A lone tryptophan sat among the strands of the target, small ribosomal subunit protein bS6 from Thermoanaerobacter pseudethanolicus, on a face of hydrophobic and charged side chains. All structures and binding changes here were computed predictions, not laboratory observations.

Target sequence: MRSYETMYILSPDLSEEERKGLIERFKNLIIENGGEITNFDEWGKRKLAYLIDKKPEGYYVLMNFNSDSKVSQELERVYKITDGVLRYLIIRTDE

Starting minibinder: QLHFNPKGGELSARQMRMAAQIVLDYALKNGLDIDDEDAVDKVAADNPDLRVLAKDPVKFAYLRLIIQRVYDEQQ

Predicted structure:
């Protein structure tokens, strides 16, 4: 059992229903595979002010979870193939 | 060296804390507010490894979160 922190950015073009569906899908992926959500913090829509070329806004979600490494690997796989996910990261925090 | 998947990927907590400490040290040395998004951009201009982080919106946002956490630990 390992500790992780993940942040992902969802497309601002998603409807509220589509956005909620993706968030629940990612939570359920962790829970259904024996993980535990330990923190969940929706940052919401943010404009990207750090880049020279203006980037579109995105919907930011921060989440902490405990799981086996296979669960974090599956989450990354699902992030990669989900069109509504613009960017993501997963950090192991208990090292 | 920091290595990233363009859409995302696993990073070590150590790599993020190292990057955060570099930005924090620069900001404090130069009198910049650590909440100032420009602090990351200014360091990235002079540090190629941090430039990669600064170009990725999720890594940028997470780096700023970690900068705040490292700063808070030192108070």
């Amino acid at each position: 059992m390992r500790s992780y922190e993940t942040m992902y950015i969802l497309s601002p073009d998603l409807s509220e229903e589509e956005r909620k569906g993706l968030i629940e899908r990612f939570k359920n992926l962790i829970i259904e595979n024996g993980g535990e959500i330990t923190n969940f913090d929706e940052w919401g829509k943010r404009k990207l002010a750090y880049l020279i070329d203006k980037k579109p806004e995105g919907y930011y979600v921060l989440m902490n979870f405990n799981s086996d490494s296979k669960v974090s690997q599956e989450l990354e796989r699902v992030y990669k193939i989900t069109d509504g996910v613009l960017r993501y990261l997963i950090i192991r925090t208990d090292e | 060296q920091l290595h990233f998947n363009p859409k995302g990927g696993e990073l070590s907590a150590r790599q993020m804390r190292m990057a955060a400490q570099i930005v924090l040290d620069y900001a404090l040395k130069n009198g910049l507010d650590i909440d100032d998004e420009d602090a990351v951009d200014k360091v990235a201009a002079d540090n190629p490894d941090l430039r990669v982080l600064a170009k990725d919106p999720v890594k940028f946002a997470y780096l700023r979160l970690i900068i705040q956490r490292v700063y808070d630990e030192q108070q």

That tryptophan, Trp43, and target Leu62 met Leu65 of the binder's fourth helix. From the same helix, Val58 nestled among target Met7, Ile9, Arg87, Tyr88 and Leu89, while Tyr62 and Arg69 engaged target Glu5. A binder loop ran along the target strand at Ile90. Each step made substitutions in the incumbent, the best binder so far.

Step 1 was G8F+D56Y, both in loops. Gly8 had grazed target Tyr88, and Asp56 had formed a salt bridge with target Arg87. Predicted binding was far weaker. The binder could not be placed reliably, so the lost charge pair and reduced loop flexibility remained only possible causes.

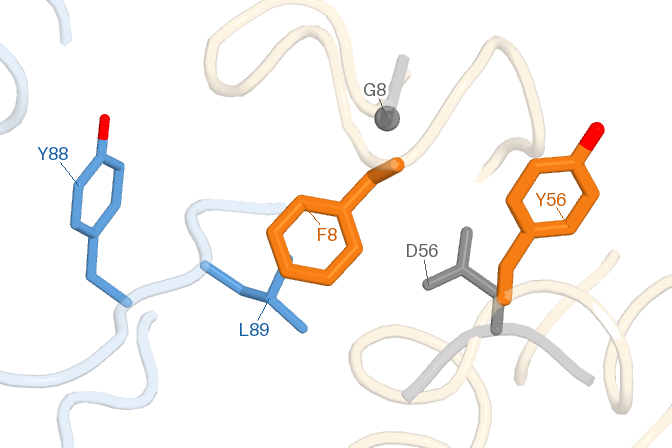
G8F+D56Y is shown near target Tyr88 and Leu89, with the old binder overlaid on the new pose, old side chains gray, new ones orange and target residues blue. Dashes in these pictures mark polar contacts in a single prediction; a bond that most other predictions lack is treated as absent in the text.

Step 2 tried K7S+L11Q in the loop. Lys7 had brushed target Lys80; Leu11 had rested on target Ile91 and hydrogen-bonded to Ile90, backbone to backbone. The prediction was essentially unchanged, and the starting design stayed. Gln11 lay against target Leu89 and Ile91 and kept the backbone bond, which may explain the tolerance.

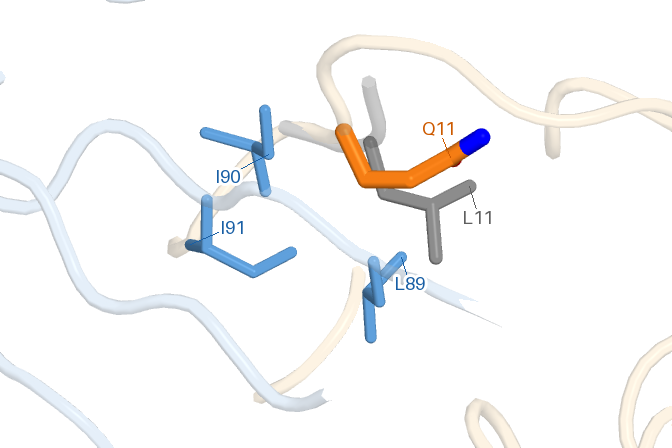
L11Q is shown beside target Leu89, Ile90 and Ile91.

Step 3, E10F+L11V, changed the same leucine along with Glu10, which had only skimmed target Tyr4, Ser72, Glu76 and Ile90. The pair came out ahead in the prediction and became the incumbent. Phe10 settled against target Ser72, Gln73, Glu76 and Ile90, while Val11 kept just the backbone bond. Replacing an acid near Glu76 with a ring spanning helix and strand plausibly helped, though neither substitution was tested alone.

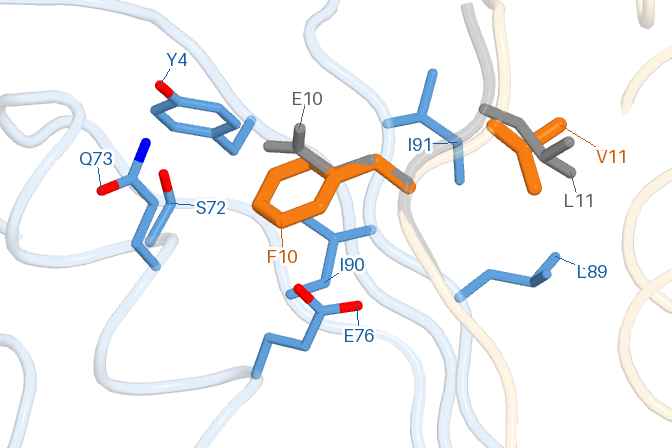
E10F+L11V appears with target Ser72, Gln73, Glu76 and Ile90.

Step 4, F10I, exchanged that ring between the target's helix and strand for a branched side chain. It came out far behind in the prediction. Ile10 reached only target Ile90, and binder Gly9 lost its backbone bond there, while new contacts formed at target Arg92 and Glu95. The cost may have come from sparse packing in this particular loop arrangement.

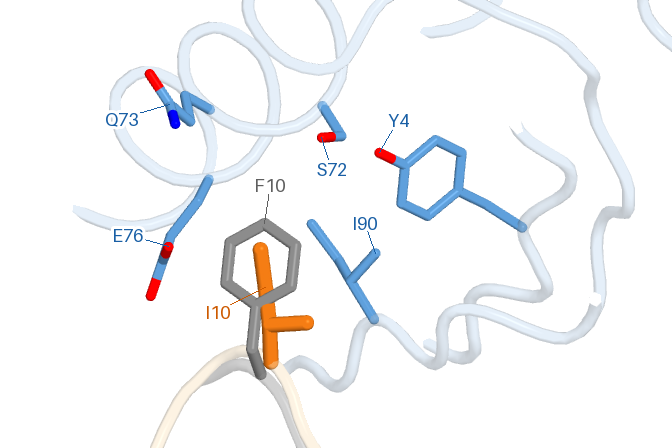
F10I is drawn among target Ser72, Gln73, Glu76 and Ile90.

In step 5, N5K+V11Q, loop residue Asn5 had no lasting partner, and Val11 had held target Ile90 through its backbone. Predicted binding was weaker. Lys5 stayed free, and Gln11 kept the bond while adding packing with target Leu89 and Ile91, so the contacts did not explain the decline.

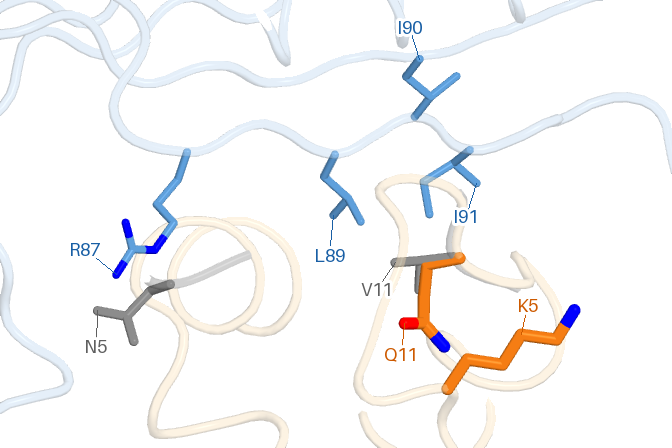
N5K+V11Q is shown with target Arg87, Leu89, Ile90 and Ile91.

Step 6 put P48K+K55E into the third helix, where Pro48 had been clear of the target and Lys55 had grazed target Ile52. The prediction hardly moved, and neither was kept. Glu55 leaned on Ile52, and the binder loop reached target Glu95, apparently to little effect.

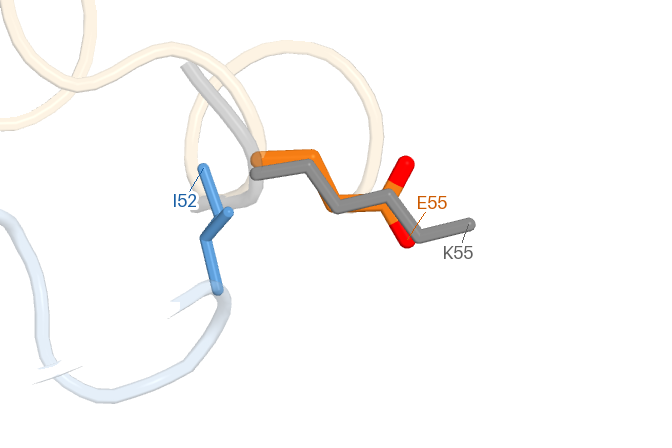
K55E is shown next to target Ile52.

Step 7, K55E+I66T, again replaced the lysine near target Ile52, now with fourth-helix Ile66, which had no regular target contact. Predicted binding was slightly stronger, and both substitutions entered the incumbent. Glu55 only brushed Ile52, Thr66 found no partner, and binder Tyr62 slipped off target Met7. Nothing in these contacts accounted for the small gain.

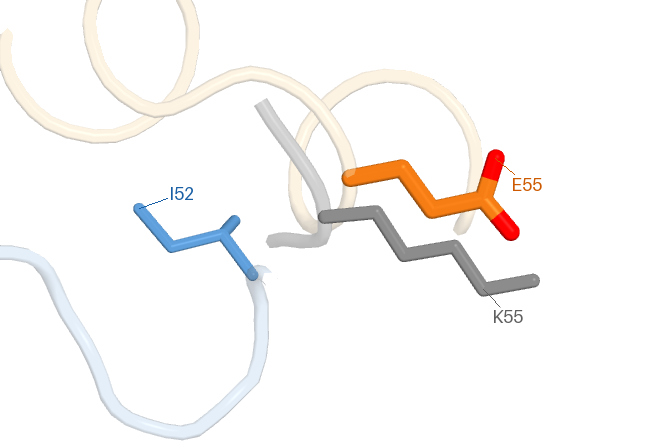
K55E is drawn with target Ile52.

Step 8 made V58L+F60V in the fourth helix. Val58 had occupied the patch around target Met7, Ile9 and Leu89, and Phe60 had lain on target Ala49. The variant drew level in the prediction and was set aside. Leu58 held the patch and extended to target Tyr60, while Val60 lost touch. The patch seemed to have room for leucine, and the binder's ring looked dispensable.

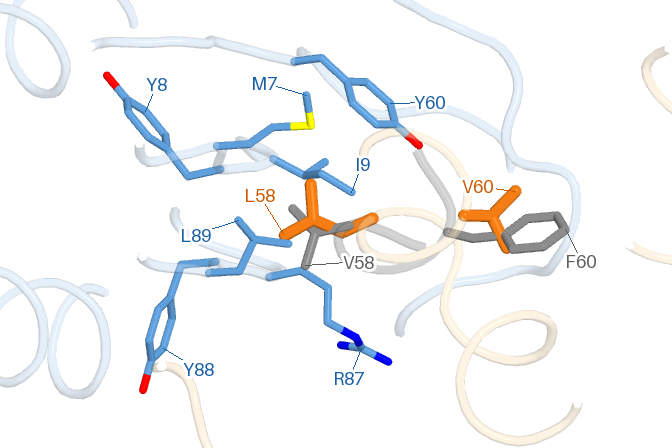
V58L+F60V appears with target Met7, Ile9, Tyr60 and Leu89.

Step 9 was F10I+A45K. Phe10 had covered target Ser72, Glu76 and Ile90; Ala45, in the second helix, had just reached target Leu51. Predicted binding was about the same, so the incumbent stood. Ile10 now met target Tyr4, Ser72, Ile90 and Arg92, and Lys45 hydrogen-bonded to target Tyr50. Binder Gly9 lost its bond to Ile90, but Val11 gained one to Arg92. Fuller packing than in step 4 may have compensated for the ring.

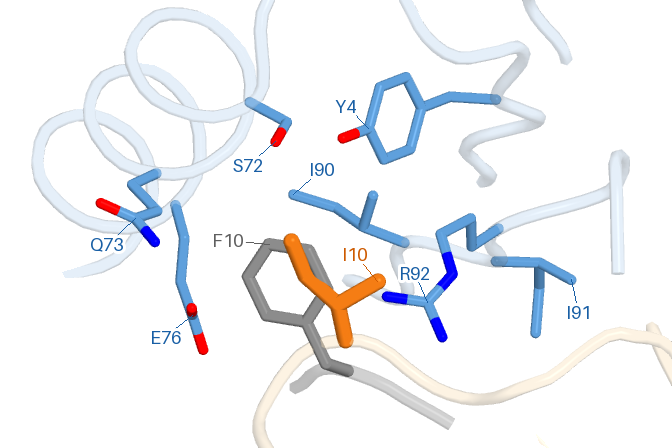
F10I is shown with target Tyr4, Ser72, Ile90 and Arg92.

Step 10, V11P+A45G, replaced the valine bonded to target Ile90 and the alanine near target Leu51. This design fell behind in the prediction. Pro11 touched target Ile91 and bonded to Arg92, but the loop's backbone pairing with Ile90 vanished, as did the bridge from binder Asp56 to target Arg87. Proline has no amide hydrogen to donate, a likely factor, although Gly45, now out of contact, could also have loosened its helix.

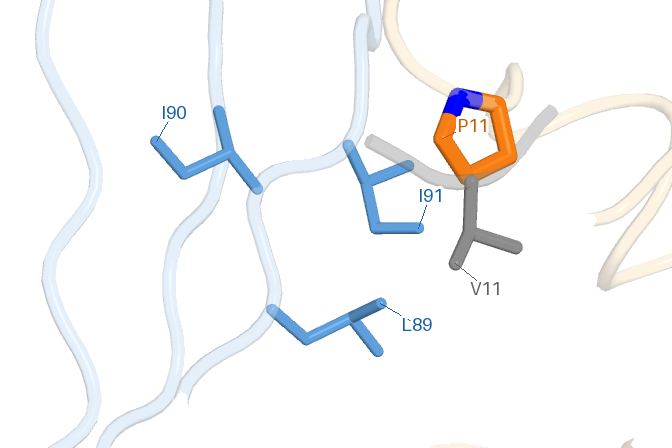
V11P is drawn beside target Leu89, Ile90 and Ile91.

Step 11 tried D41S+Y62K. Second-helix Asp41 had skimmed target Leu51, and Tyr62 had hydrogen-bonded to target Glu5 while lying across Leu89 and Ile91. The prediction showed no real difference, and the pair was dropped. Lys62 formed a salt bridge with Glu5 and still met Leu89 and Ile91, its long chain and charged tip apparently covering both roles of tyrosine. Ser41 grazed target Tyr50, and binder Asp56 lost its bridge.

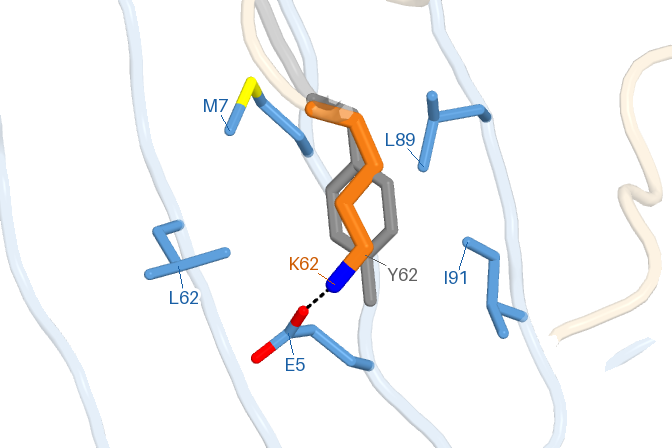
Y62K is shown with target Glu5, Leu89 and Ile91.

Step 12, G9I+Y62W, changed that tyrosine together with loop residue Gly9, whose backbone had bonded to target Glu76 and Ile90. Predicted binding was much weaker. Trp62 still engaged target Glu5, Leu89 and Ile91, but the binder shifted, its Ile9 made no stable contact, and its Phe10 left its site. A branched residue may have fitted the loop poorly, though the larger ring could have contributed.

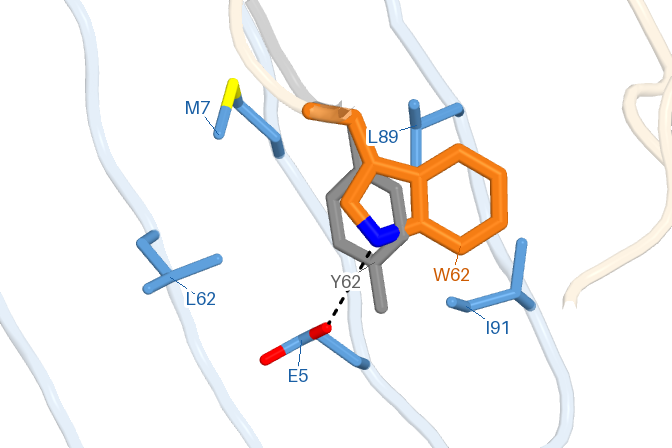
Y62W appears among target Glu5, Met7, Leu89 and Ile91.

Step 13 was V58L+L65S, at the valine on the target's Met7 patch and the leucine against target Trp43 and Leu62. The prediction put it far behind. Leu58 packed as in step 8, whereas Ser65 retained only Trp43, and binder Gly9, Asp56 and Ala61 lost contacts. Because Leu58 had been tolerated earlier, the loss of hydrophobic bulk at position 65 was the likelier cause.

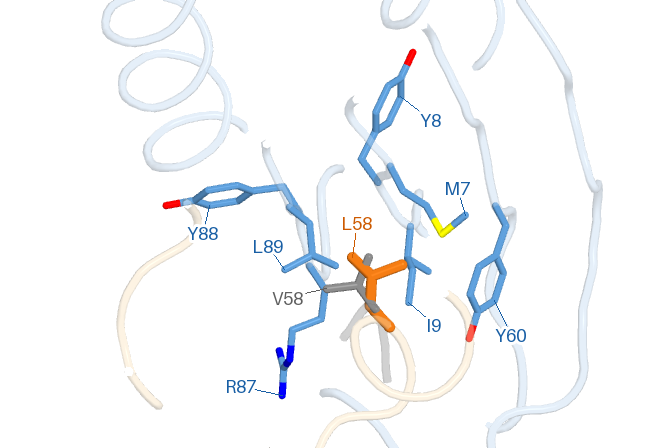
V58L is shown among target Met7, Ile9, Tyr60 and Leu89.

Step 14, A45Y+A54L, enlarged alanines in the second and third helices. Both had lightly touched target Leu51, and Ala54 also Ile52. Predicted binding held steady, leaving the incumbent in place. Tyr45 rested on Leu51 and Leu54 on Ile52, suggesting that extra packing on this target loop was worth little.

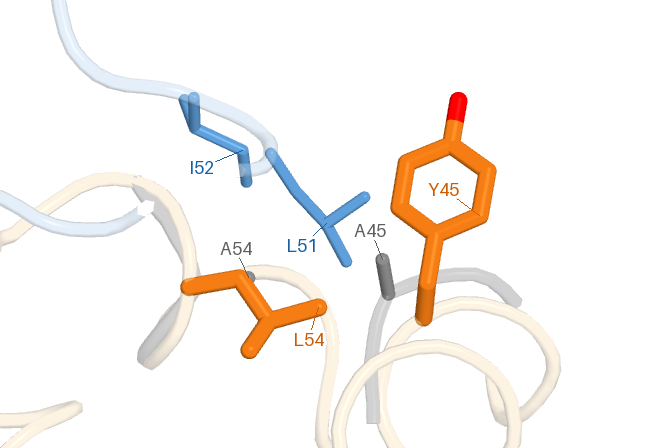
A45Y+A54L is drawn with target Leu51 and Ile52.

Step 15 placed P57D+V58Q at the start of the fourth helix. Pro57 had contacted target Ile9, Leu48, Ile52 and Arg87, beside Val58 on its patch. Much weaker binding was predicted. Asp57 met target Leu48 and Pro56, and Gln58 hydrogen-bonded to the backbone of target Met7 and Tyr88. Those bonds probably did not repay the cost of stripping water from polar groups on a greasy surface, though the two effects could not be separated.

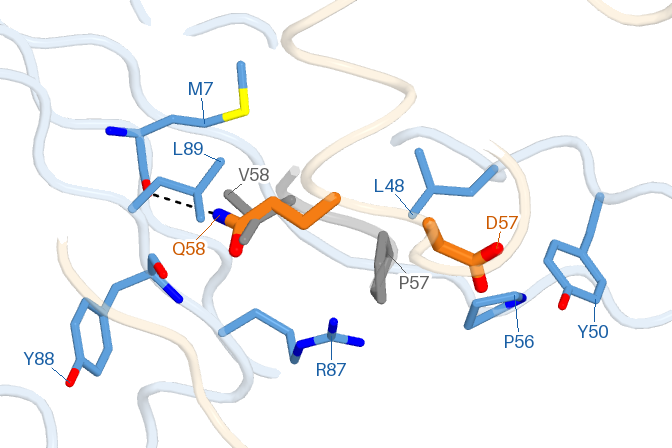
P57D+V58Q appears with target Met7, Leu48, Pro56 and Tyr88.

Step 16, F10E+R69N, replaced the ring on target Ser72, Glu76 and Ile90 and the arginine paired with target Glu5. It finished far behind in the prediction. Glu10 sat near the like-charged Glu76, Asn69 had no partner, and the binder moved, losing its backbone bonds to Ile90. Repulsion and the missing salt bridge could each have played a part.

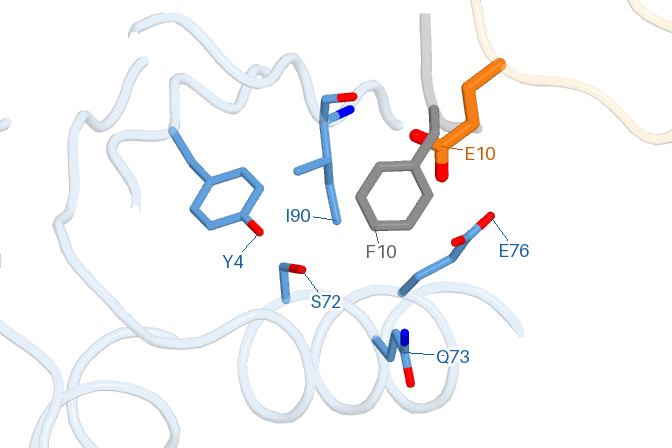
F10E is shown near target Ser72, Glu76 and Ile90.

Step 17 combined K7S+V11Q in the loop, where Lys7 had no persistent contact and Val11 had bonded to target Ile90. Predicted binding came out weaker. Ser7 stayed free, Gln11 merely brushed target Ile90 and Ile91, and binder Gly9 and Phe10 lost contacts as the binder shifted. Together with step 5, this suggested that glutamine suited the Phe10 loop less well than valine did.

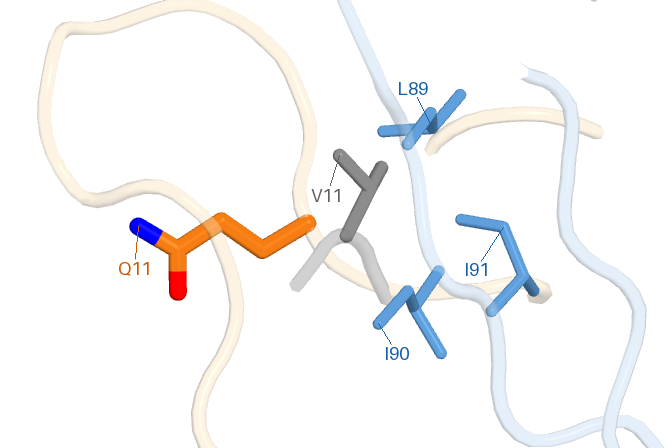
V11Q is drawn by target Leu89, Ile90 and Ile91.

Step 18, F10I+A45S, returned to the ring beside target Glu76 and the alanine near target Leu51. The prediction was about even, and the incumbent remained. Ser45 made no lasting contact, while Ile10 packed as in step 9, and the loop again traded the Gly9 bond to target Ile90 for pairing with target Arg92. Isoleucine thus seemed workable in this arrangement, without a lysine at binder position 45.

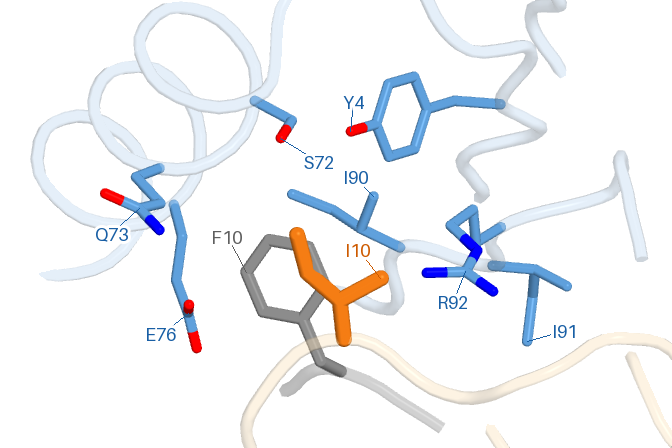
F10I appears beside target Tyr4, Ser72, Ile90 and Arg92.

Step 19 made A27M in the first helix, where Ala27 had no regular contact with the target. It came out slightly ahead in the prediction and was kept. Met27 also stayed off the interface, while binder Ala61 gained packing against target Met7. A subtle adjustment between the helices was possible, but no direct contact explained the gain.

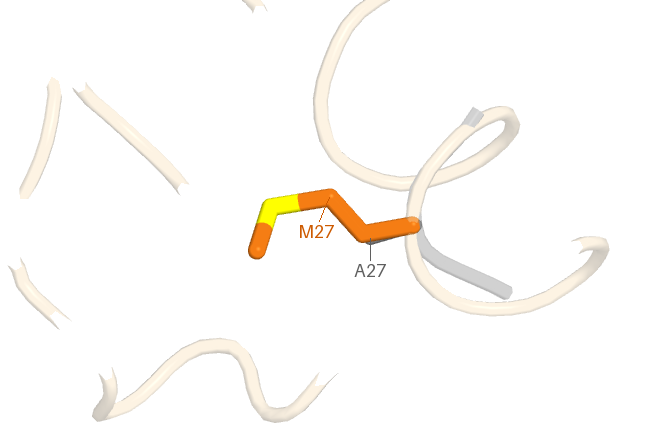
A27M is shown with no target residue close enough to draw.

The best design carried E10F+L11V+A27M+K55E+I66T. Its predicted binding was far stronger than that of the start, and its interface was modelled with confidence.

Final sequence: QLHFNPKGGFVSARQMRMAAQIVLDYMLKNGLDIDDEDAVDKVAADNPDLRVLAEDPVKFAYLRLTIQRVYDEQQ

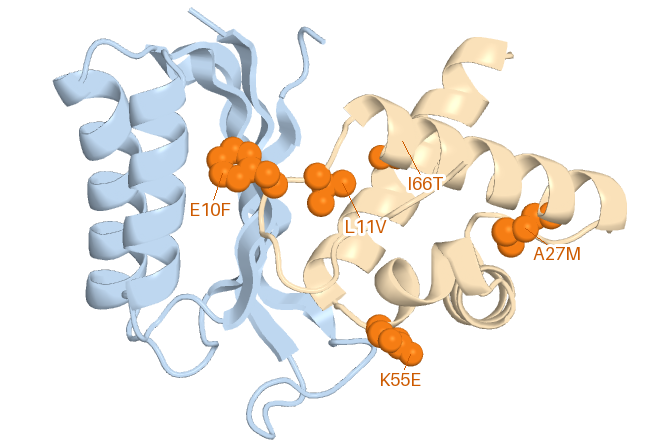
The whole final complex is shown with the target pale blue, the binder pale orange and side chains that differ from the start as orange spheres.

Overall, the predictions favored a binder that gripped this target with a loop and a helix. In the loop, they favored Gly9 and Val11 pairing through the backbone with target Ile90, and a hydrophobic residue between them. Phenylalanine served there, while isoleucine matched it only when it also reached target Tyr4, Ser72 and Arg92.

On the fourth helix, they favored valine or leucine at 58 for the target's Met7, Ile9 and Leu89 patch, and leucine at 65 against target Trp43 and Leu62. Binder position 62 suited tyrosine or lysine, each able to lie across target Leu89 and Ile91 while bonding to Glu5. Binder Asp56 and Arg69 supplied salt bridges to target Arg87 and Glu5, respectively, though neither was tested alone.

The changes to avoid, mostly inferred from paired substitutions, were bulk at the binder's loop glycines, an acid at 10, proline or glutamine after Phe10, and polar residues at 57, 58 or 65. Extra contacts with target Tyr50 through Ile52 brought little predicted benefit.